The target, a DUF222 domain-containing protein from an unclassified Gordonia: MNTKAGAVDNDELILLDLTSAERDFLFHGLIEWGGPGRMSDALAIAIGFDDAEDFRASKGVLADAILDGTGLSAQDWRRALAAAEICFASDTLGVGLEWEDVGVTSDEVTFEAMRSVQIKVTTHHIA

The starting design, a 71-residue minibinder: MTPKELYKLILETVLKPEKQTKEDIEEVARLIREFYPTEEELEDLKSHLLSNYAKNAPKETKEVIESLFEN

Co-folded model of the target and the binder:
């Protein structure tokens, strides 16, 4: 339970009520990052990881927590969301091909899920 | 252009601020207003970009984001 007014404790786990499409977007947006060197150190740092190795070590743990519904810290929600957005939007990063070729669902459904997660993250004051 | 293709362009603009000309930013700003026509949608997108991409990034990133939403 979040009891701090005006600020979220970095260690506090925040639960978001996600639809299956939203959960699938985040889960696959994390685990489908492929190939050595696709996530650069510079990009990893920009979205909140220590480096590319930190991203590679973290993505599975983040994806499992999202799938299991156990909650994530504010930082982890933002990092997971940023990584999933880039994975979905890019045809050269992440999967390294079109998102629809992954077979999760259509780009239209995925885009709507992404927008919904963005709103939920913002509404819960995850900065 | 699809909404996904626009979002890809927005991310490229924000993540590579040093590569953007004034004309690049103006074109992306115009496209954003075609796909996010309400004030609520624009404010949500701006807040999201600032929170996810400006916090740990060079000041130029914040400047580009602000420019995308100014007219």
């Amino acid at each position: 339970m979040n009891t701090k007014a005006g600020a979220v404790d970095n260690d506090e786990l925040i639960l978001l009520d996600l639809t299956s499409a939203e959960r699938d977007f985040l889960f696959h947006g994390l685990i489908e990052w492929g190939g050595p060197g696709r996530m650069s150190d510079a990009l990893a740092i920009a979205i909140g990881f220590d480096d590319a190795e930190d991203f590679r070590a973290s993505k599975g743990v983040l994806a499992d927590a999202i799938l299991d519904g156990t909650g994530l810290s504010a930082q982890d929600w933002r990092r997971a969301l940023a990584a999933a957005e880039i994975c979905f939007a890019s045809d050269t990063l992440g999967v390294g091909l079109e998102w629809e070729d992954v077979g999760v669902t259509s780009d239209e459904v995925t885009f709507e899920a992404m927008r919904s997660v963005q709103i939920k993250v913002t509404t819960h004051h995850i900065a | 252009m699809t909404p996904k293709e626009l979002y890809k362009l927005i991310l490229e603009t924000v993540l590579k601020p040093e590569k953007q000309t004034k004309e690049d930013i103006e074109e992306v700003a115009r496209l954003i207003r075609e796909f996010y026509p309400t004030e609520e949608e624009l404010e949500d997108l701006k807040s999201h970009l600032l929170s996810n991409y400006a916090k740990n990034a060079p000041k130029e990133t914040k400047e580009v984001i602000e420019s995308l939403f100014e007219n």

The site was largely helical. Target Glu85 lay among the nonpolar Leu81, Ala82 and Ile86, with Leu43, Ala46 and Ile47 on one flank and a helix bearing Phe111, Arg115, Gln118 and Ile119 on the other. The binder met this surface mainly with its first and third helices. Each binder mutant was compared with its parent, the best design up to that point. All structures and binding effects described here were computed, not measured in a laboratory.

## Ser51→Asp

Ser51, in the binder's third helix, only grazed target Arg78. Versus the parent, the Ser51→Asp mutant was predicted to be about an equally good binder. The aspartate rested against target Ala127 and formed no salt bridge with the arginine, which may be why the added charge brought no benefit. Serine was retained.

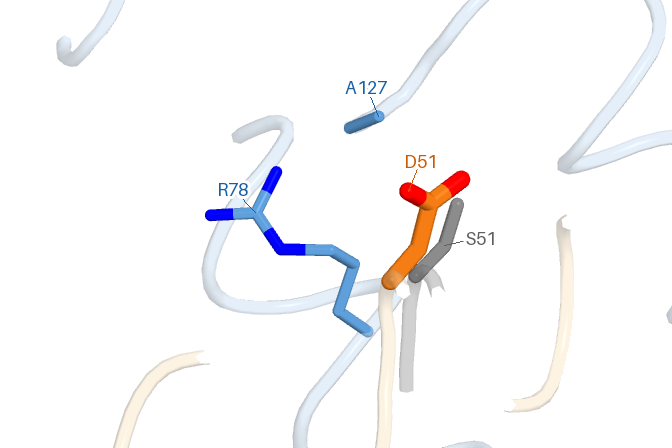
Ser51→Asp beside target Arg78 and Ala127, with the old side chain gray, the new one orange and target residues blue. Here and below, any dashes link polar atoms that lie close in one sampled model; only those that persist from model to model count as bonds in the text.

## Tyr53→Gly

Tyr53, in the same helix, lay against target Ile47 and Ala82 and hydrogen-bonded to target Glu85. The Tyr53→Gly mutant was expected to bind far less avidly than the parent. It could not be placed reliably on the target. Glycine offers neither ring nor hydroxyl and also loosens helices, so an anchor had probably been lost.

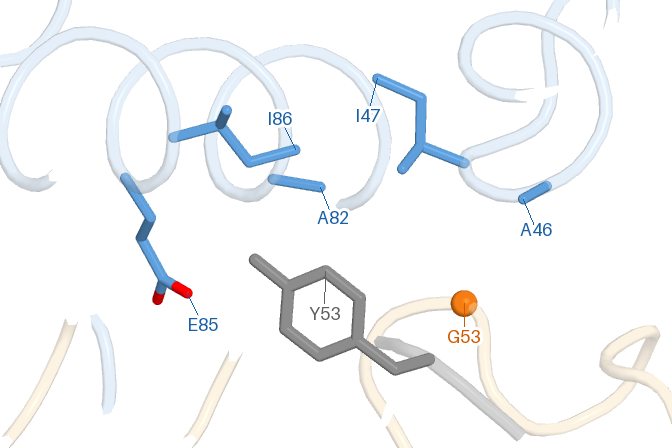
Tyr53→Gly, laid onto the parent's pose, near target Ile47, Ala82 and Glu85.

## Asp44→His + Lys46→Tyr

In the third helix, Asp44 brushed target Arg115 and Ile119, while Lys46 had no lasting partner on the target. Asp44→His + Lys46→Tyr was predicted to help binding, and this mutant became the parent. His44 fitted against target Gln118, Ile119 and Thr122, hydrogen-bonding to the threonine. Binder Tyr53 gained a hydrogen bond to the backbone of target Ala82, although binder His48 lost its bond to target Gln118. Since Tyr46 made no steady contact, the histidine seemed the likelier contributor, but neither mutation was tried alone.

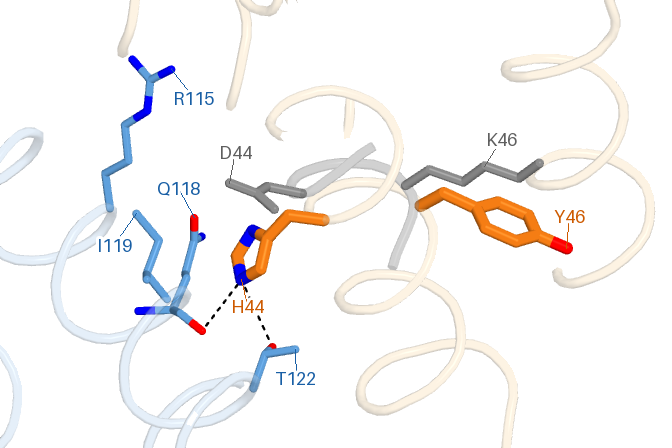
Asp44→His + Lys46→Tyr, with target Arg115, Gln118, Ile119 and Thr122.

## Tyr53→Arg

Binder Tyr53 now covered target Ile47, Ala82 and Ile86, with hydrogen bonds to Glu85 and the Ala82 backbone. Versus the parent, Tyr53→Arg was computed to be much the weaker binder. No dependable bound arrangement emerged. Arginine could in principle pair with the glutamate, but its flexible, charged side chain probably made a poor substitute for a ring in this mostly nonpolar patch.

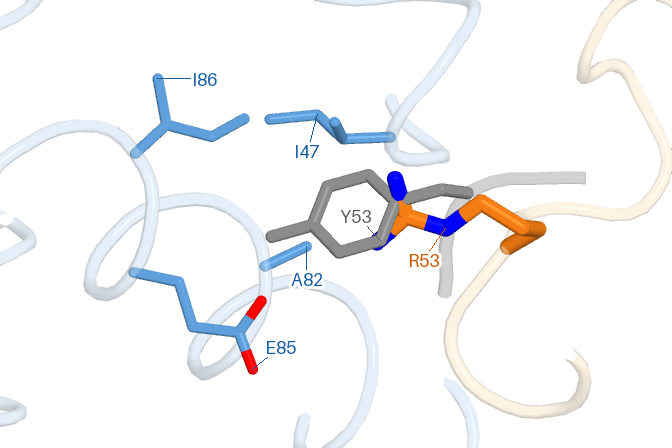
Tyr53→Arg among target Ile47, Ala82, Glu85 and Ile86.

## Leu11→Phe + His44→Asn + Asn52→Ile

Leu11, in the first helix, touched target Glu85 and Ile86. In the third, His44 engaged target Gln118, Ile119 and Thr122, and Asn52 leaned on target Arg78. The triple mutant was expected to bind far less avidly than the parent. Phe11 additionally reached target Ala89 and Ile52 reached target Ala82, but Asn44 held no steady contact, and binder Tyr7 lost its hold on target Glu85. Added bulk may have disturbed the fit, though no single mutation could be blamed.

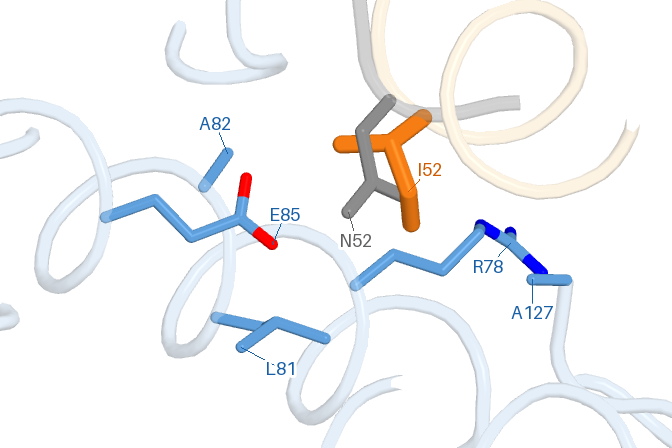
Asn52→Ile near target Arg78, Ala82 and Glu85.

## Lys8→Arg + Tyr36→Pro

Lys8, in the first helix, lay on target Ala89 and formed a salt bridge with target Asp91. The binder's loop residue Tyr36 skimmed target Phe111 and Arg115. Lys8→Arg + Tyr36→Pro greatly hindered predicted binding. Arg8 kept the salt bridge, whereas Pro36 had no lasting contact. These small contact changes did not explain the loss, although proline may have strained the loop.

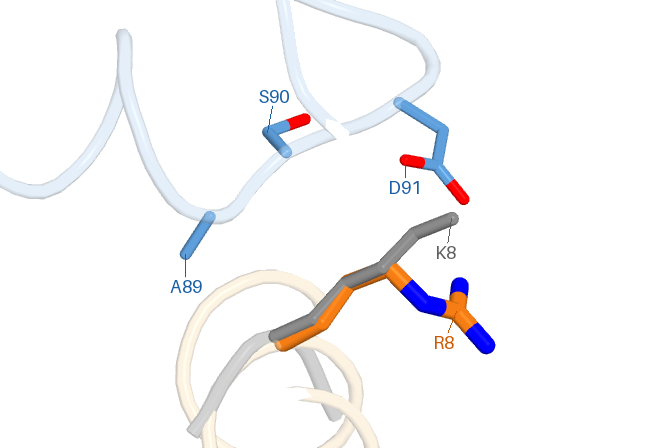
Lys8→Arg beside target Ala89, Ser90 and Asp91.

## Glu41→Ile

Glu41, in the third helix, made only glancing contact with target Arg115. Versus the parent, Glu41→Ile was predicted to be by far the weaker binder. Ile41 did not engage the target, but so small a contact hardly accounted for the result. Loss of longer-range charge attraction, or the cost of a β-branched residue in a helix, may have contributed.

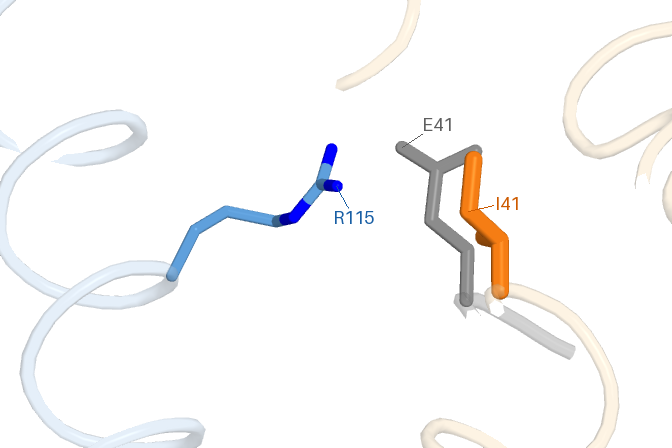
Glu41→Ile near target Arg115.

## Leu11→Ile + Phe35→Tyr

Binder Leu11 sat against target Glu85 and Ile86, while Phe35, in the second helix, had no steady target contact. The Leu11→Ile + Phe35→Tyr mutant was expected to bind less avidly than the parent. Ile11 scarcely reached the leucine's partners, Tyr35 remained unengaged, and binder Tyr53 lost its bond to the backbone of target Ala82. Isoleucine's branching close to the backbone may have spoiled the fit, though an effect of Tyr35 on the fold could not be excluded.

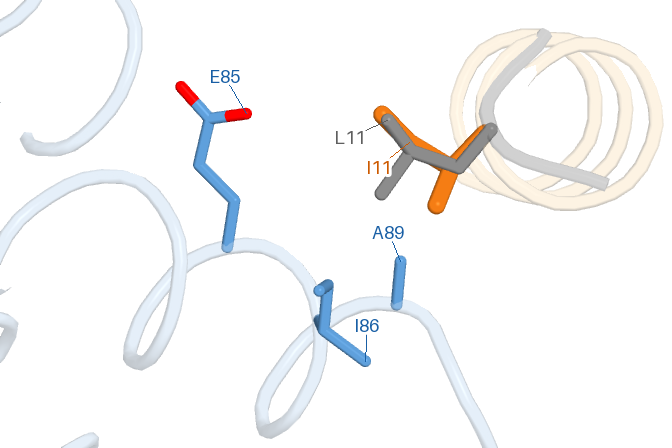
Leu11→Ile beside target Glu85, Ile86 and Ala89.

## Glu41→Trp + Asn52→Trp + Asn56→Phe

Aromatic rings replaced three polar binder side chains: Glu41, which grazed target Arg115, Asn52, which touched target Arg78, and the loop residue Asn56, which touched target Ala46. Together the mutations were predicted to hinder binding severely. The mutant's position on the target was uncertain, so no contacts could explain this. The rings may simply have been too large to accommodate.

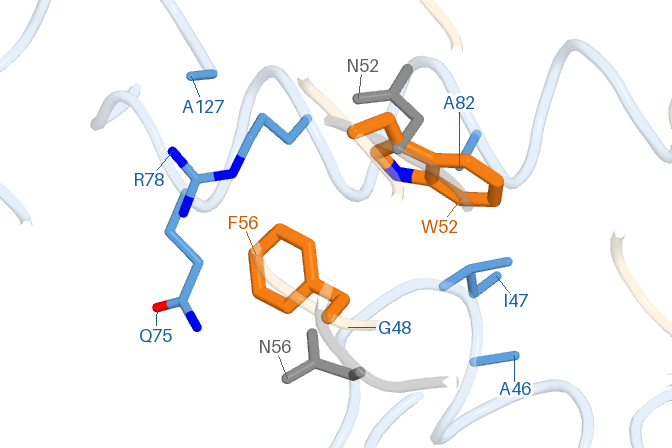
Asn52→Trp + Asn56→Phe near target Ala46, Ile47, Arg78 and Ala82.

## Leu11→Lys

This mutation placed a charge where binder Leu11 met target Glu85 and Ile86. Versus the parent, Leu11→Lys was computed to be a far weaker binder. No trustworthy complex was obtained. Despite the neighboring glutamate, stripping water from a lysine and giving up leucine's nonpolar packing probably cost more than an ion pair could repay.

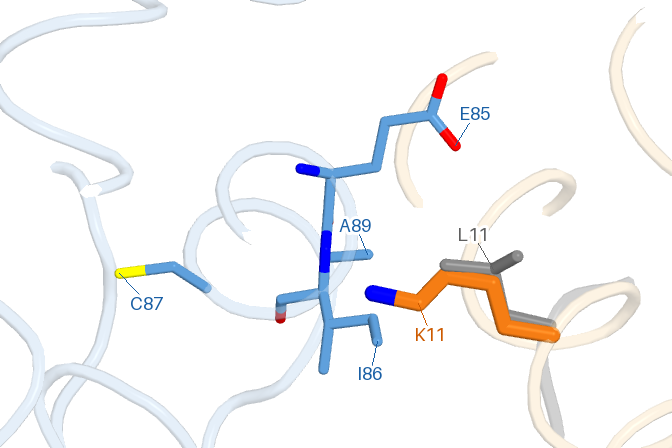
Leu11→Lys, laid onto the parent's pose, near target Glu85, Ile86 and Ala89.

## Leu15→Trp

Leu15, at the end of the first helix, rested on target Leu43 and Ile86. The Leu15→Trp mutant was expected to bind much less avidly than the parent. The indole touched target Leu43, Ala46 and Ile47 but left Ile86. Binder Lys8 and Leu11 also lost their packing against target Ala89 and Glu85, respectively, suggesting that the large ring had shifted the helix.

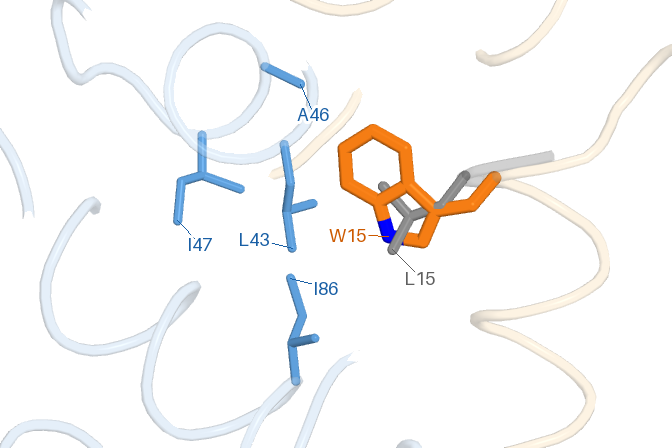
Leu15→Trp among target Leu43, Ala46, Ile47 and Ile86.

## Tyr36→Arg + Ser51→Thr + Tyr53→Leu

Binder Tyr36 lightly touched target Phe111 and Arg115, Ser51 brushed target Arg78, and Tyr53 occupied the patch beside target Glu85. The combination strongly hindered modelled binding. No well-defined binding mode remained. Leucine lacks tyrosine's reach and hydroxyl, a plausible cause given the earlier mutants at position 53, but its effect was not isolated.

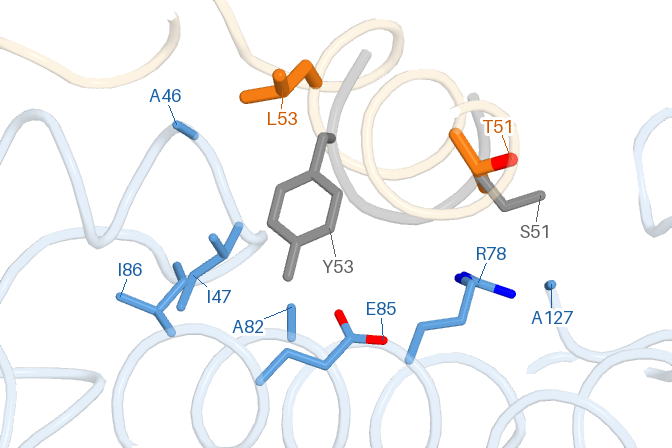
Ser51→Thr + Tyr53→Leu near target Ile47, Arg78, Ala82 and Glu85.

## His44→Gln

Binder His44 lay against target Gln118, Ile119 and Thr122 and hydrogen-bonded to the last. Versus the parent, His44→Gln was predicted to be the stronger binder, and it was carried forward. Gln44 kept contact with target Ile119 and hydrogen-bonded to target Arg115, while binder His48 regained its bond to target Gln118. A flexible amide, able to donate and accept hydrogen bonds, may have suited this polar cluster better than the ring.

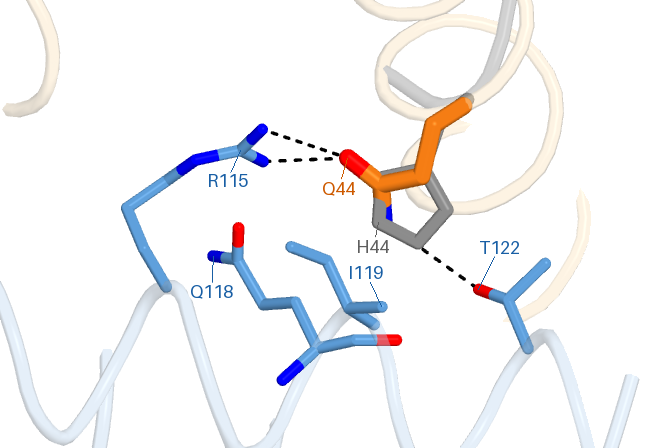
His44→Gln beside target Arg115, Gln118, Ile119 and Thr122.

## Lys8→Gln

Binder Lys8 touched target Ala89 and paired with target Asp91. The Lys8→Gln mutant was expected to bind much as the parent did. Gln8 preserved the packing and replaced the salt bridge with a hydrogen bond, suggesting that a neutral donor sufficed here. Lysine was retained.

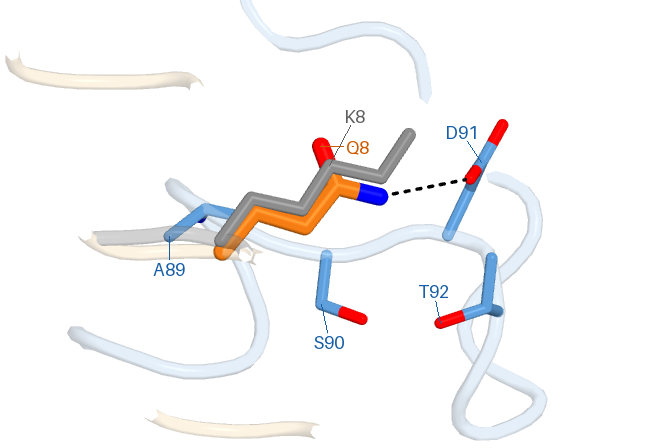
Lys8→Gln near target Ala89 and Asp91.

## His48→Gln + Lys55→Arg + Ala57→Leu

His48, in the third helix, touched target Leu81 and hydrogen-bonded to target Glu85 and Gln118. In the following loop, Lys55 lay near the like charge of target Arg78, and Ala57 grazed target Ala46. The three mutations were predicted to hinder binding greatly. Gln48 still touched target Gln118 but made neither hydrogen bond, Arg55 pressed against target Arg78, and Leu57 settled on target Ala46. Lost hydrogen bonds and charge repulsion were both plausible causes.

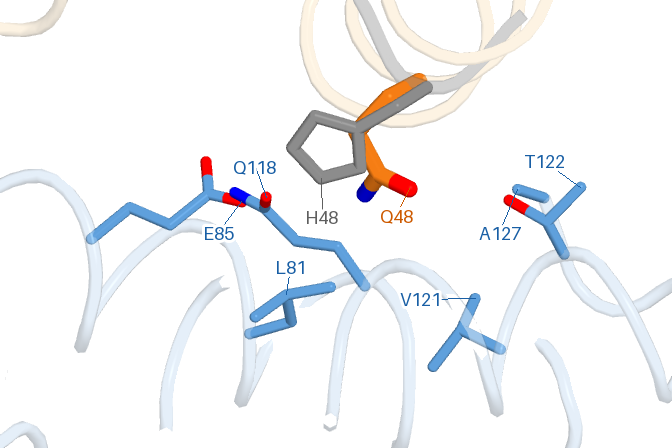
His48→Gln among target Leu81, Glu85 and Gln118.

## His48→Asn

Here a shorter amide replaced binder His48, the link between target Glu85 and Gln118. Versus the parent, His48→Asn was computed to be the stronger binder, and it became the new parent. Asn48 hydrogen-bonded to target Arg78 and Glu85 while still touching Gln118. Binder Asn52 gave up its bond to the backbone of target Arg78, gaining one to Glu85 and contact with Ala82. The compact side chain probably allowed a better polar network around the glutamate.

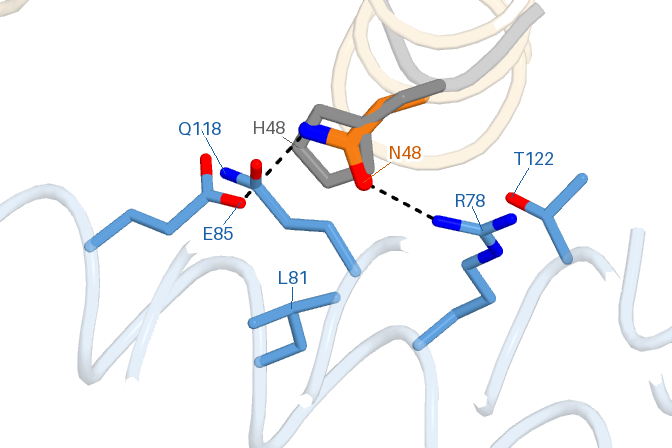
His48→Asn among target Arg78, Leu81, Glu85 and Gln118.

## Tyr7→Phe + Asn52→Gly + Tyr53→Gln

All three binder residues hydrogen-bonded to target Glu85. Tyr7, in the first helix, also bonded to target Gln118 and lay against Phe111 and Met114. The triple mutant was expected to bind far less avidly than the parent. Phe7 retained some packing but no hydrogen bonds, and Gly52 and Gln53 only skimmed the surface. Dismantling the network around the glutamate probably drove the loss, though each mutation's share was unknown.

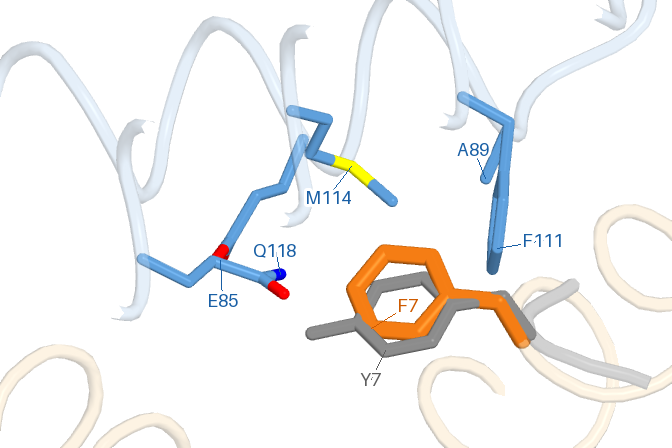
Tyr7→Phe near target Glu85, Phe111, Met114 and Gln118.

## Lys16→Ile + Asp24→Glu + Gln44→Asn

Binder Lys16, in a loop, and Asp24, in the second helix, had no lasting target contacts. In this parent Gln44 touched only target Ile119. The combination was predicted to help binding and was kept. Asn44 still touched that isoleucine and hydrogen-bonded to target Arg115, Thr122 and the Gln118 backbone. Binder Ile16 and Leu15 met target Leu93, binder Glu12 bonded to target Ser90 and Thr92, and Glu24 stayed unengaged. Either newly engaged patch could have supplied the gain. Asn44 had made no steady contact in an earlier triple mutant, so its fit apparently depended on its surroundings.

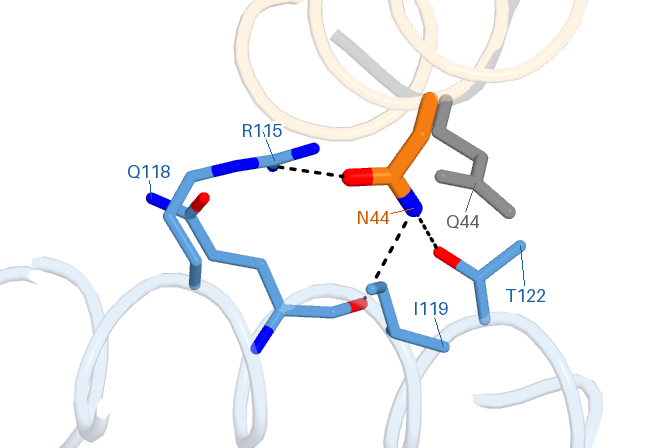
Gln44→Asn beside target Arg115, Gln118, Ile119 and Thr122.

## The resulting design

The best design overall: MTPKELYKLILETVLIPEKQTKEEIEEVARLIREFYPTEEELENLYSNLLSNYAKNAPKETKEVIESLFEN

It differed from the start by Lys16→Ile + Asp24→Glu + Asp44→Asn + Lys46→Tyr + His48→Asn. It was predicted to bind far better, with a confidently modelled interface.

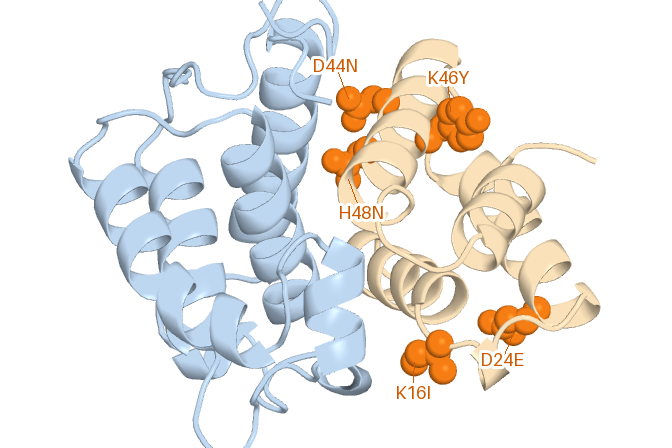
The whole final complex, with the target pale blue, the binder pale orange and side chains that differ from the start as orange spheres.

## What the target favored

The predictions favored surrounding target Glu85 with hydrogen-bond donors: tyrosines at binder positions 7 and 53 and short amides at 48 and 52. Tyr53 also covered target Ile47, Ala82 and Ile86, and every mutant lacking it fared far worse. Leucines at binder positions 11 and 15 supplied nonpolar packing on target Ile86, and Ile16 extended it to target Leu93, although its contribution was not isolated.

Toward the edges, the predictions favored an amide at binder position 44, facing target Arg115 and Thr122, and either lysine or glutamine at position 8, facing target Asp91. Binder Glu41 was worth keeping despite its slight contact. Pro3 lay on target Phe111 and Lys4 paired with target Asp107, but neither was varied.

The changes to avoid were a positive charge at binder position 11 or 53, tryptophan at 15 and isoleucine at 41. Proline at 36, several added aromatic rings and an arginine facing target Arg78 were also suspect, though tried only in combinations. Predicted binding generally gained more from well-placed hydrogen bonds than from added bulk.